The target is an SSI family serine proteinase inhibitor from Kitasatospora.

Target sequence: MKTTRALALLATALFTSGLASTASTAAVAAGTGVRLTVAHGATPTAGTPHVAALHCPPGGATTHPDPVAACRLLDSVNGDLARLDVDPGVCTQEYDPYTVTASGTYRGRPLSFQQTYGNHCVLLRTTGAFFDF

Starting binder sequence: NAKEERKKELREFLKEEEKSFEIPSLENLSEEKKKEVLKKQLRLRIKLSPGKYVNKFGLTEEEIKELAKEVLKELD

This is the structural model for those sequences.
């Protein structure tokens, strides 16, 4: 009749809540980094395209002239740049196309976008600060 | 007076952007219509993208809006 219950301290301490929790917190580091281009013309390579790098949150490799506004716009559409419609309104009807591209990563997911706009007014009203460089 | 120099730089930059908007391929666009388009573009840039000017010139948004009004008057 020997109550050898000394093992209770060892087994519960090894219950290892640390084992169950270890992996999941490290998976949060999905990043956002996008290369942006603006070309004056109907193709993405027309003329001498302007190029900007955008990181969200903004960092040292960012060259976009207003990265805070650009990151807010990107987040407002959850990375779906086709959904941008910043300032809907009437534009003059001249045809003077601008073609933009975005390629890279949004919160760990691939991002690829290309659109031609009929003139700069349409580009600016649609995309705001995002493609204004 | 460093701020006055940055205001001069902003004025020249806004006028340079205006020139880059000239559209040689548009037929039948009168000088009056071209001017209307340029004014609209300047107003929209200041409205929708003020941060690029704030960041580039170290001016306040108010100062940028005031100078843009002066440039708009020069286009009339």
């Amino acid at each position: 009749m020997k109550t050898t219950r000394a093992l209770a301290l060892l087994a519960t301490a090894l219950f290892t809540s640390g084992l169950a929790s270890t992996a999941s917190t490290a998976a949060v580091a999905a990043g956002t980094g996008v290369r942006l281009t603006v070309a004056h013309g109907a193709t993405p390579t027309a003329g001498t395209p302007h190029v900007a790098a955008l990181h969200c949150p903004p960092g040292g490799a960012t060259t976009h002239p207003d990265p805070v506004a650009a990151c807010r716009l990107l987040d407002s559409v959850n990375g779906d740049l086709a959904r941008l419609d910043v300032d809907p309104g009437v534009c003059t009807q001249e045809y003077d196309p601008y073609t933009v591209t975005a390629s890279g990563t949004y919160r760990g997911r691939p991002l690829s976008f290309q659109q031609t706009y009929g003139n700069h007014c349409v580009l600016l009203r649609t995309t705001g600060a995002f493609f204004d460089f | 007076n460093a701020k006055e120099e940055r205001k001069k730089e902003l004025r020249e930059f806004l006028k340079e952007e205006e020139k880059s908007f000239e559209i040689p391929s548009l037929e039948n666009l009168s000088e009056e219509k071209k001017k209307e388009v340029l004014k609209k573009q300047l107003r929209l840039r200041i409205k929708l993208s003020p941060g690029k000017y704030v960041n580039k010139f170290g001016l306040t948004e108010e100062e940028i809006k005031e100078l843009a009004k002066e440039v708009l008057k020069e286009l009339d």

All structures and effects on binding described here were computed, not measured, and reflect how a structure prediction model judged the interface.

## Mutant 1: Ser49→Arg

Ser49→Arg was predicted to be very harmful. The binder's Ser49, in the loop after helix 2, had rested against the target's Ala129 and hydrogen-bonded to its Asp132. With arginine, the binder could not be placed reliably. An opposite charge might seem a natural partner for aspartate, but a site that suits serine may have no room for so long a side chain.

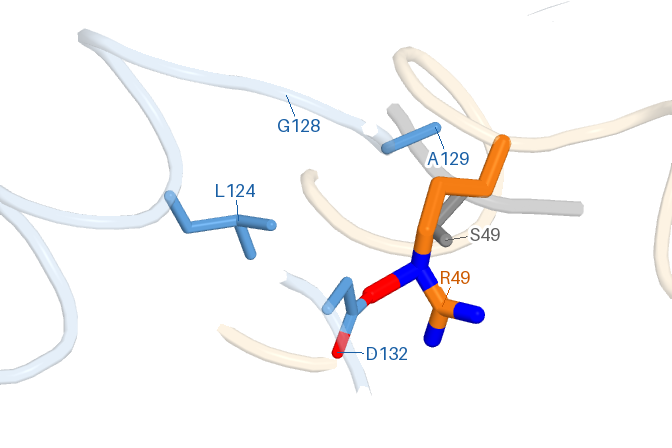
Ser49→Arg near the target's Ala129 and Asp132, with the old side chain gray, the new one orange and target residues blue. Only one of the repeated predictions is pictured each time, with dashes for its possible hydrogen bonds; only those that persist from model to model count as bonds in the text.

## Mutant 2: Arg45→Val

The Arg45→Val mutant was predicted to bind much worse. Arg45, on binder helix 2, had lain against the target's helical residues His120 and Leu124, and the mutant had no dependable binding position. Arginine offers a long hydrocarbon stem as well as a charged tip, and valine probably replaced neither.

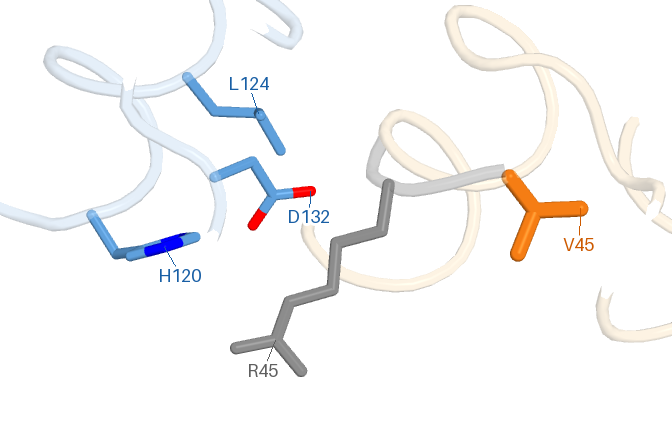
Arg45→Val, laid onto the parent's pose, near the target's His120, Leu124 and Asp132.

## Mutant 3: Ile23→Lys

Ile23→Lys was expected to help greatly, and this mutant became the parent sequence. Ile23, in the loop after binder helix 1, had pressed against the target's Asp96. Lys23 only grazed the target's His40, while the binder's Glu36 gained contact with the target's Thr92. Removing a greasy group from beside a carboxylate may have been favorable, but these contacts do not explain so large a gain.

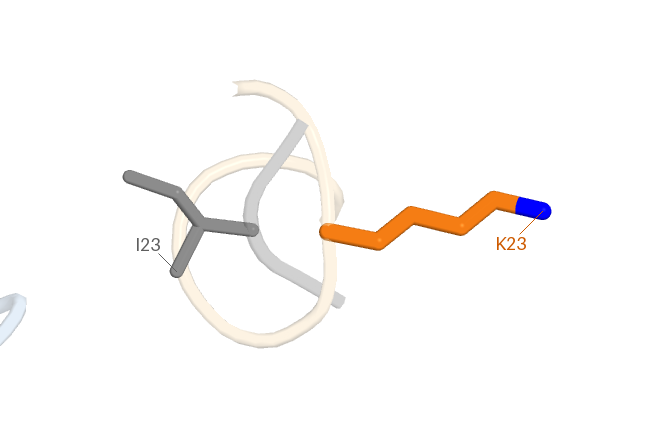
Ile23→Lys, with the old binder laid onto the new pose and no target residue close enough to draw.

## Mutant 4: Leu26→Met

Leu26→Met was expected to hurt, so leucine stayed. In the same binder loop, Leu26 had leaned on the target's Asp96, whereas Met26 found no lasting partner. The binder's Ser25 also lost its hydrogen bond to Asp96, and its Phe21 left the target's His120, although its Gln41 gained a hydrogen bond to that histidine. The more flexible methionine may have held the loop in place less well.

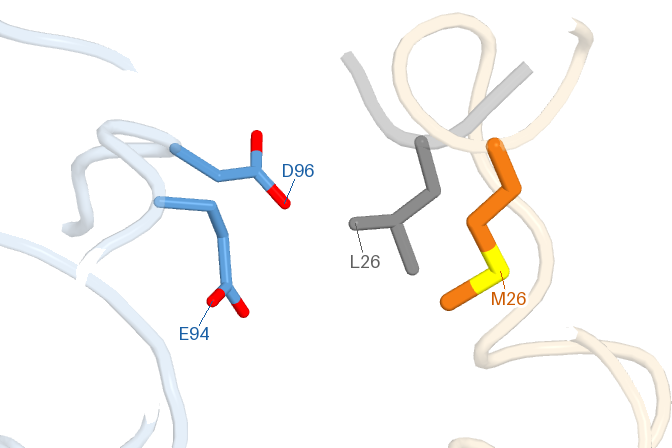
Leu26→Met near the target's Glu94 and Asp96.

## Mutant 5: Leu48→Tyr

Much worse binding was predicted for Leu48→Tyr. Leu48, at the end of binder helix 2, had sat against the target's Asp87 and Leu124. Tyrosine kept these partners, hydrogen-bonded to Asp87 and reached the target's Arg125 and Gly128. Farther along the helix, however, the binder's Glu36 and Val37 lost the target's Thr92, and its Lys40 lost Cys121. The bulky ring may have levered the helix out of position, a cost that extra local contacts could not repay.

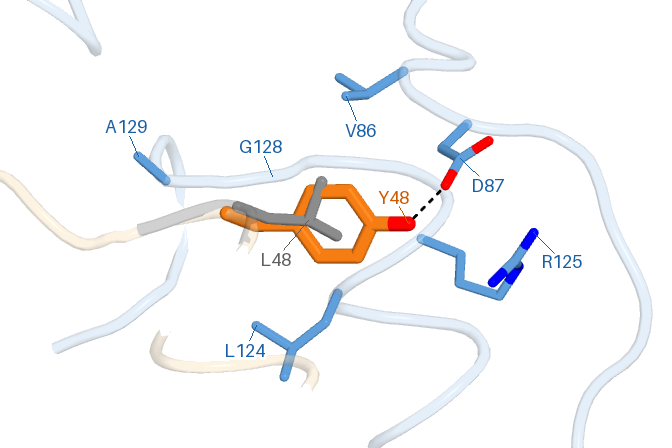
Leu48→Tyr among the target's Asp87, Leu124, Arg125 and Gly128.

## Mutant 6: Arg45→Glu

Arg45→Glu was predicted to do considerable harm. Glutamate gave up arginine's contacts with the target's His120 and Leu124 and lay against its Asp132, bringing like charges together. The binder's Lys40 also lost a hydrogen bond to the backbone of the target's Val90. The binder's Lys23 gained a salt bridge to Asp96 and a hydrogen bond to Tyr98, but these were apparently outweighed by the repulsion and lost packing.

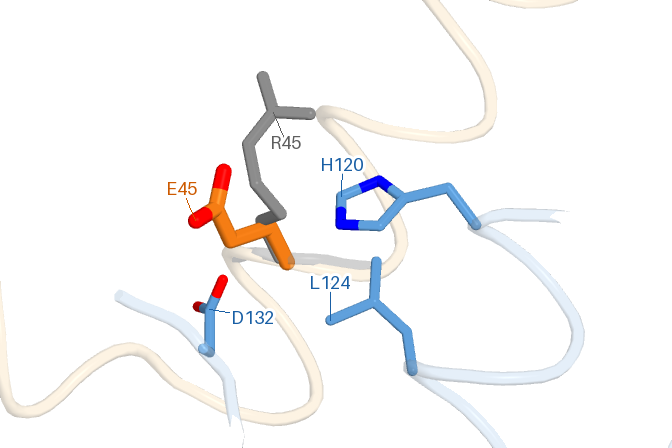
Arg45→Glu near the target's His120, Leu124 and Asp132.

## Mutant 7: Leu44→Met

With Leu44→Met, the binder was predicted to bind worse. Leu44, on helix 2, had nestled against Cys121, Leu124 and Arg125 of the target helix. Methionine retained the latter two but missed Cys121. Both side chains are hydrophobic and similar in size, which suggests that leucine's branched shape was the better fit.

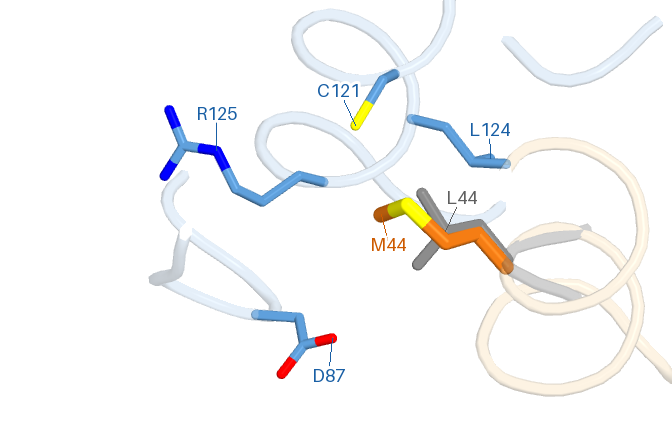
Leu44→Met beside the target's Cys121, Leu124 and Arg125.

## Mutant 8: Lys52→Leu

Lys52→Leu was expected to hurt badly. Lys52, on binder helix 3, had touched the target's Pro65 and formed a salt bridge with its Asp132. Leucine still met Asp132, but it could not pair with the charge and no longer touched Pro65. Contacts elsewhere shifted in both directions. Lysine's combination of reach and positive charge probably suited the gap between these target loops.

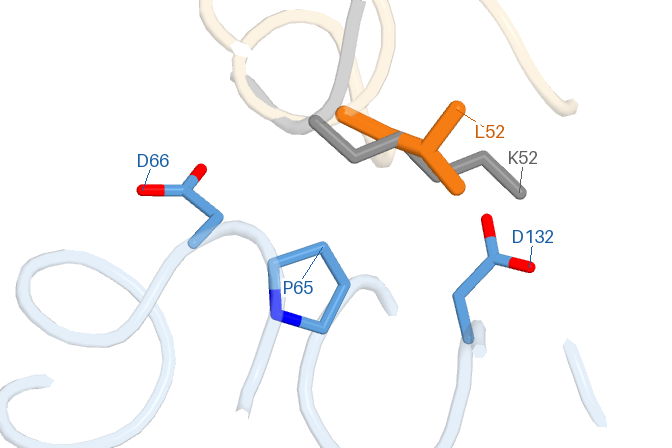
Lys52→Leu near the target's Pro65, Asp66 and Asp132.

## Mutant 9: Glu36→Thr

Glu36→Thr was predicted to be harmless but no improvement, and it was not kept. Glu36, on binder helix 2, had touched the target's Thr92, while the shorter threonine made no consistent contact. That contact therefore seemed dispensable, making it an unlikely explanation for the benefit of Lys23.

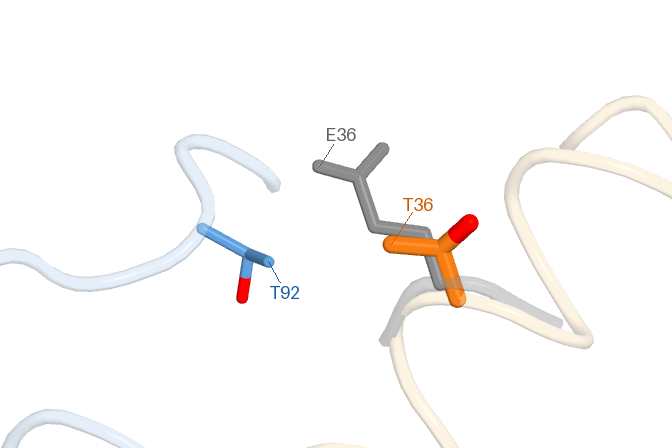
Glu36→Thr near the target's Thr92.

## Mutant 10: Arg45→Leu

The prediction for Arg45→Leu was much worse binding. Leucine might have been expected to mimic arginine's stem against the target's His120 and Leu124, yet no trustworthy complex emerged. Together with valine and glutamate, this suggested that the position needed arginine's length, its positive charge near the target's Asp132, or both.

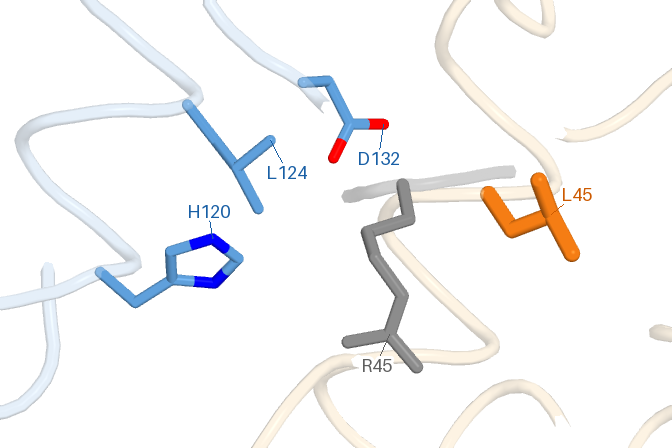
Arg45→Leu, laid onto the parent's pose, near the target's His120, Leu124 and Asp132.

## Mutant 11: Leu48→Lys

Leu48→Lys was predicted to be severely harmful. The binder's leucine had contacted the target's Asp87 and Leu124, and with lysine the binding position became uncertain. Lysine could in principle pair with Asp87, but it would also put a charge beside hydrophobic Leu124 and near positive Arg125. Taken with the tyrosine result, this pointed to a site preferring a medium-sized nonpolar residue.

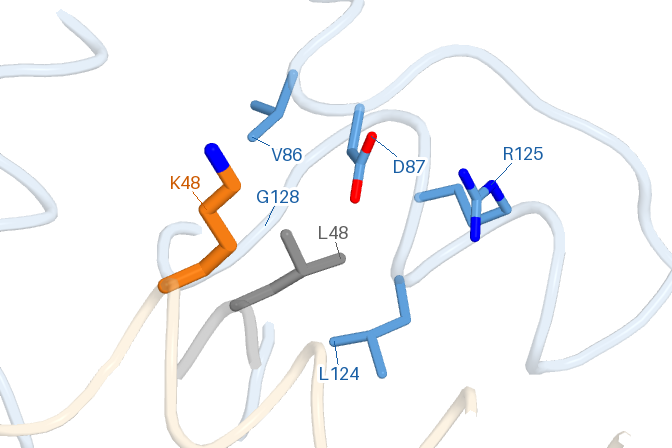
Leu48→Lys near the target's Asp87, Leu124 and Arg125.

## Mutant 12: Asn55→Lys

The Asn55→Lys mutant was predicted to bind far worse. Asn55, on binder helix 3, had hydrogen-bonded to the backbone of the target's Pro65, whereas lysine merely brushed Pro65 and Pro67. The binder's Lys40 also lost its hold on the target's Val90 and Cys121. A backbone hydrogen bond needs the right distance and angle, which the short amide probably supplied more readily than a long, mobile chain.

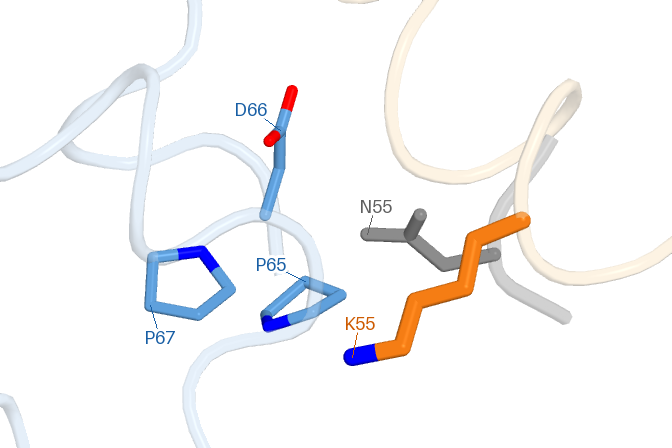
Asn55→Lys beside the target's Pro65, Asp66 and Pro67.

## Mutant 13: Val37→Ile

Val37→Ile was expected neither to help nor to hurt, and the parent sequence was retained. On binder helix 2, isoleucine touched the target's Thr92 and Glu94 just as valine had. The binder's Arg45 traded the target's His120 for Asp132. Position 37 apparently had room for another carbon but gained nothing from it.

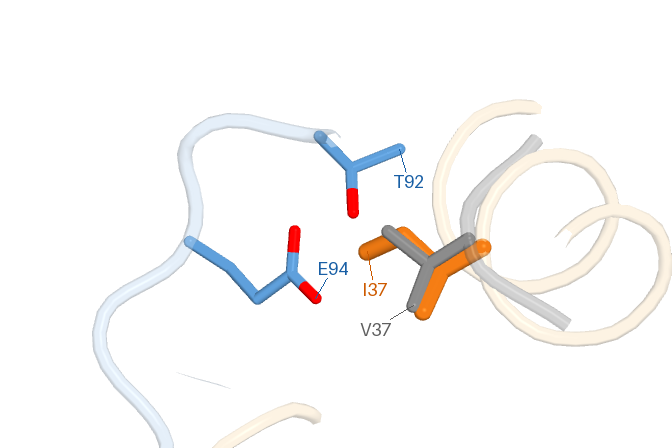
Val37→Ile against the target's Thr92 and Glu94.

## Mutant 14: Lys52→Tyr

A large loss of binding was predicted for Lys52→Tyr. Tyrosine kept lysine's contact with the target's Pro65 but lost Asp132, salt bridge included, and the binder's Ser25 let go of the target's Asp96. Leucine and tyrosine had each preserved a different part of lysine's footprint and neither was charged, consistent with a preference for a slender, positive side chain.

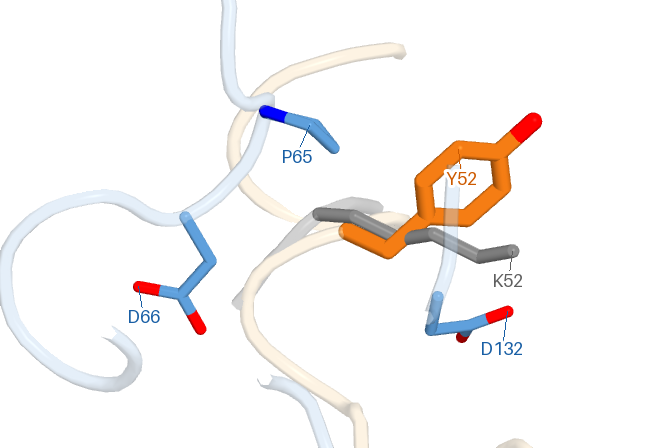
Lys52→Tyr near the target's Pro65, Asp66 and Asp132.

## Mutant 15: Pro24→Val

Pro24→Val was predicted to be harmless, with no real gain, so proline stayed. Pro24, in the loop after binder helix 1, had only skimmed the target's His40, and valine made fuller contact. Meanwhile the binder's Ser25, Leu44 and Arg45 lost packing against the target's Asp96, Cys121 and His120, respectively. The gain and losses may have canceled.

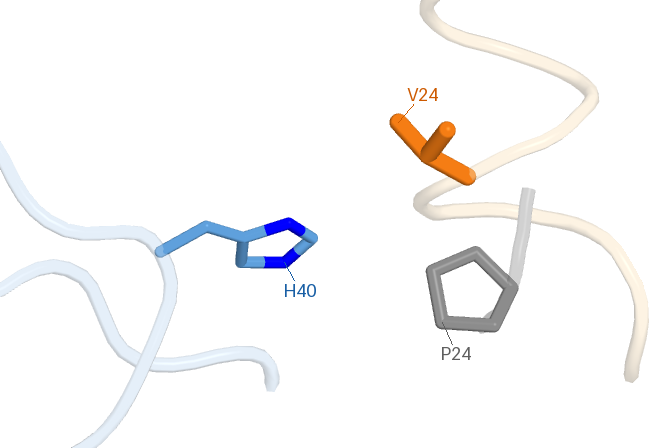
Pro24→Val near the target's His40, with the old binder laid onto the new pose.

## Mutant 16: Arg6→Ala

Arg6→Ala was expected to help, and it joined Lys23 in the parent sequence. Neither residue at this position, early in binder helix 1, made sustained contact with the target. Farther along, the binder's Phe13 and Glu17 replaced Phe21 against the target's His120, with Glu17 forming a hydrogen bond, while Ser25 released Asp96. Alanine favors helices and may have altered how helix 1 settled, but any such effect was indirect.

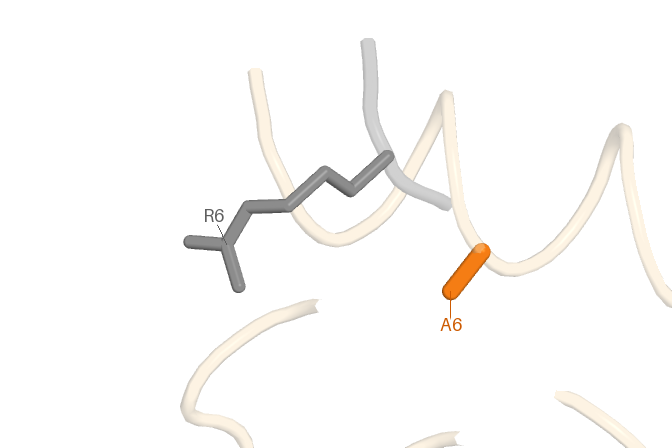
Arg6→Ala, with the old binder laid onto the new pose and no target residue close enough to draw.

## Mutant 17: Leu44→Pro

Leu44→Pro was predicted to be highly harmful. Leucine had contacted the target's Cys121, Leu124 and Arg125, and the proline mutant could not be positioned with any certainty. Proline lacks the backbone NH that a helix needs, so it probably distorted helix 2 as well as removing the close fit that even methionine had not matched.

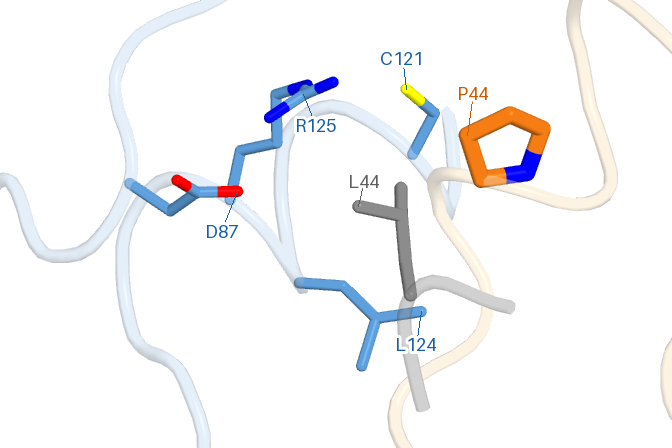
Leu44→Pro, laid onto the parent's pose, near the target's Cys121, Leu124 and Arg125.

## Mutant 18: Ser20→Val

Ser20→Val left predicted binding about the same and was not adopted. Ser20, near the end of binder helix 1, had hydrogen-bonded to the target's His40 and Asp96. Valine instead rested against Glu94 and Asp96, while the binder's Leu26 and Val37 lost contacts with that target loop. Exposed hydrogen bonds compete with water, which may be why exchanging them for packing mattered little.

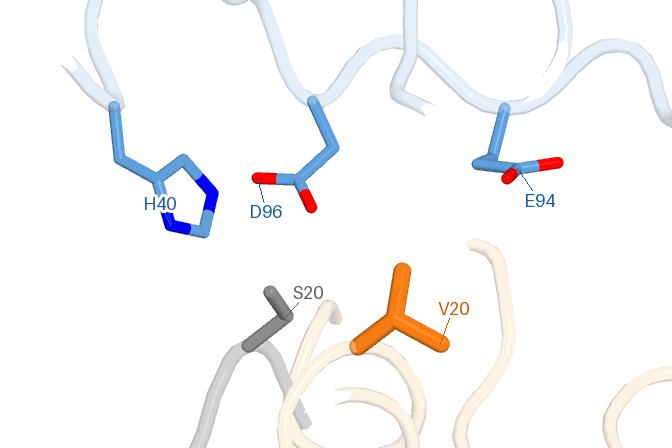
Ser20→Val near the target's His40, Glu94 and Asp96.

## Mutant 19: Ser49→Thr

Ser49→Thr was expected to hurt, and serine stayed. Threonine preserved the contact with the target's Ala129 and the hydrogen bond to its Asp132. However, the binder's Leu44 lost the target's Leu124, and its Val37 lost Thr92 and Glu94. The added methyl group may have nudged helix 2 aside, in keeping with a tight site where the much larger arginine fared worse still.

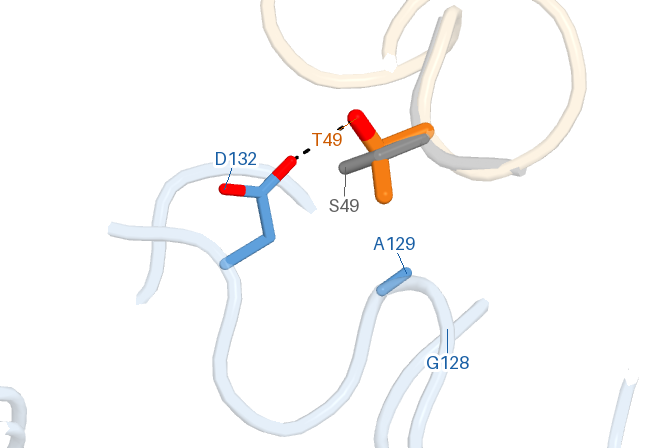
Ser49→Thr beside the target's Gly128, Ala129 and Asp132.

## The final design

The best design overall was mutant 16, carrying Arg6→Ala + Ile23→Lys. It was predicted to bind much better than the starting binder, and its interface was modelled with confidence.

Final sequence: NAKEEAKKELREFLKEEEKSFEKPSLENLSEEKKKEVLKKQLRLRIKLSPGKYVNKFGLTEEEIKELAKEVLKELD

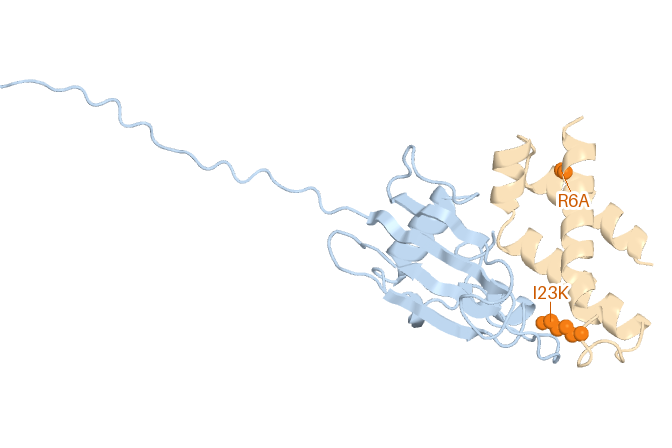
The final complex, with the target pale blue, the binder pale orange and side chains that differ from the start as orange spheres.

## What the predictions favor

The predictions favor a snug fit of binder helix 2 against the target helix bearing His120, Cys121, Leu124 and Arg125. Leucines at binder positions 44 and 48 appeared to carry this fit, supported by Lys40 hydrogen-bonding to the backbone of the target's Val90 and Lys47 pairing with its Asp87.

Around the target's Asp132, they favor a small serine at binder position 49, flanked by long, positive side chains at 45 and 52. In the final model Arg45 held the salt bridge, while Lys52 lay against the target's Pro65. Position 55 was best served by asparagine, which hydrogen-bonded to the target's Pro65 backbone and Asp66.

Near the target's Asp96, they favor lysine over isoleucine at binder position 23, where it formed a salt bridge in the final model, and leucine at 26. Alanine was preferred at position 6, away from the interface, in a design where the binder's Phe13 and Glu17 met the target's His120. Positions 20, 24, 36 and 37 tolerated the substitutions tried.

The changes to avoid are extra bulk at 48 or 49, a charge at 48, methionine at 26 or 44, proline at 44, lysine at 55, and loss of the long, positive side chains at 45 and 52.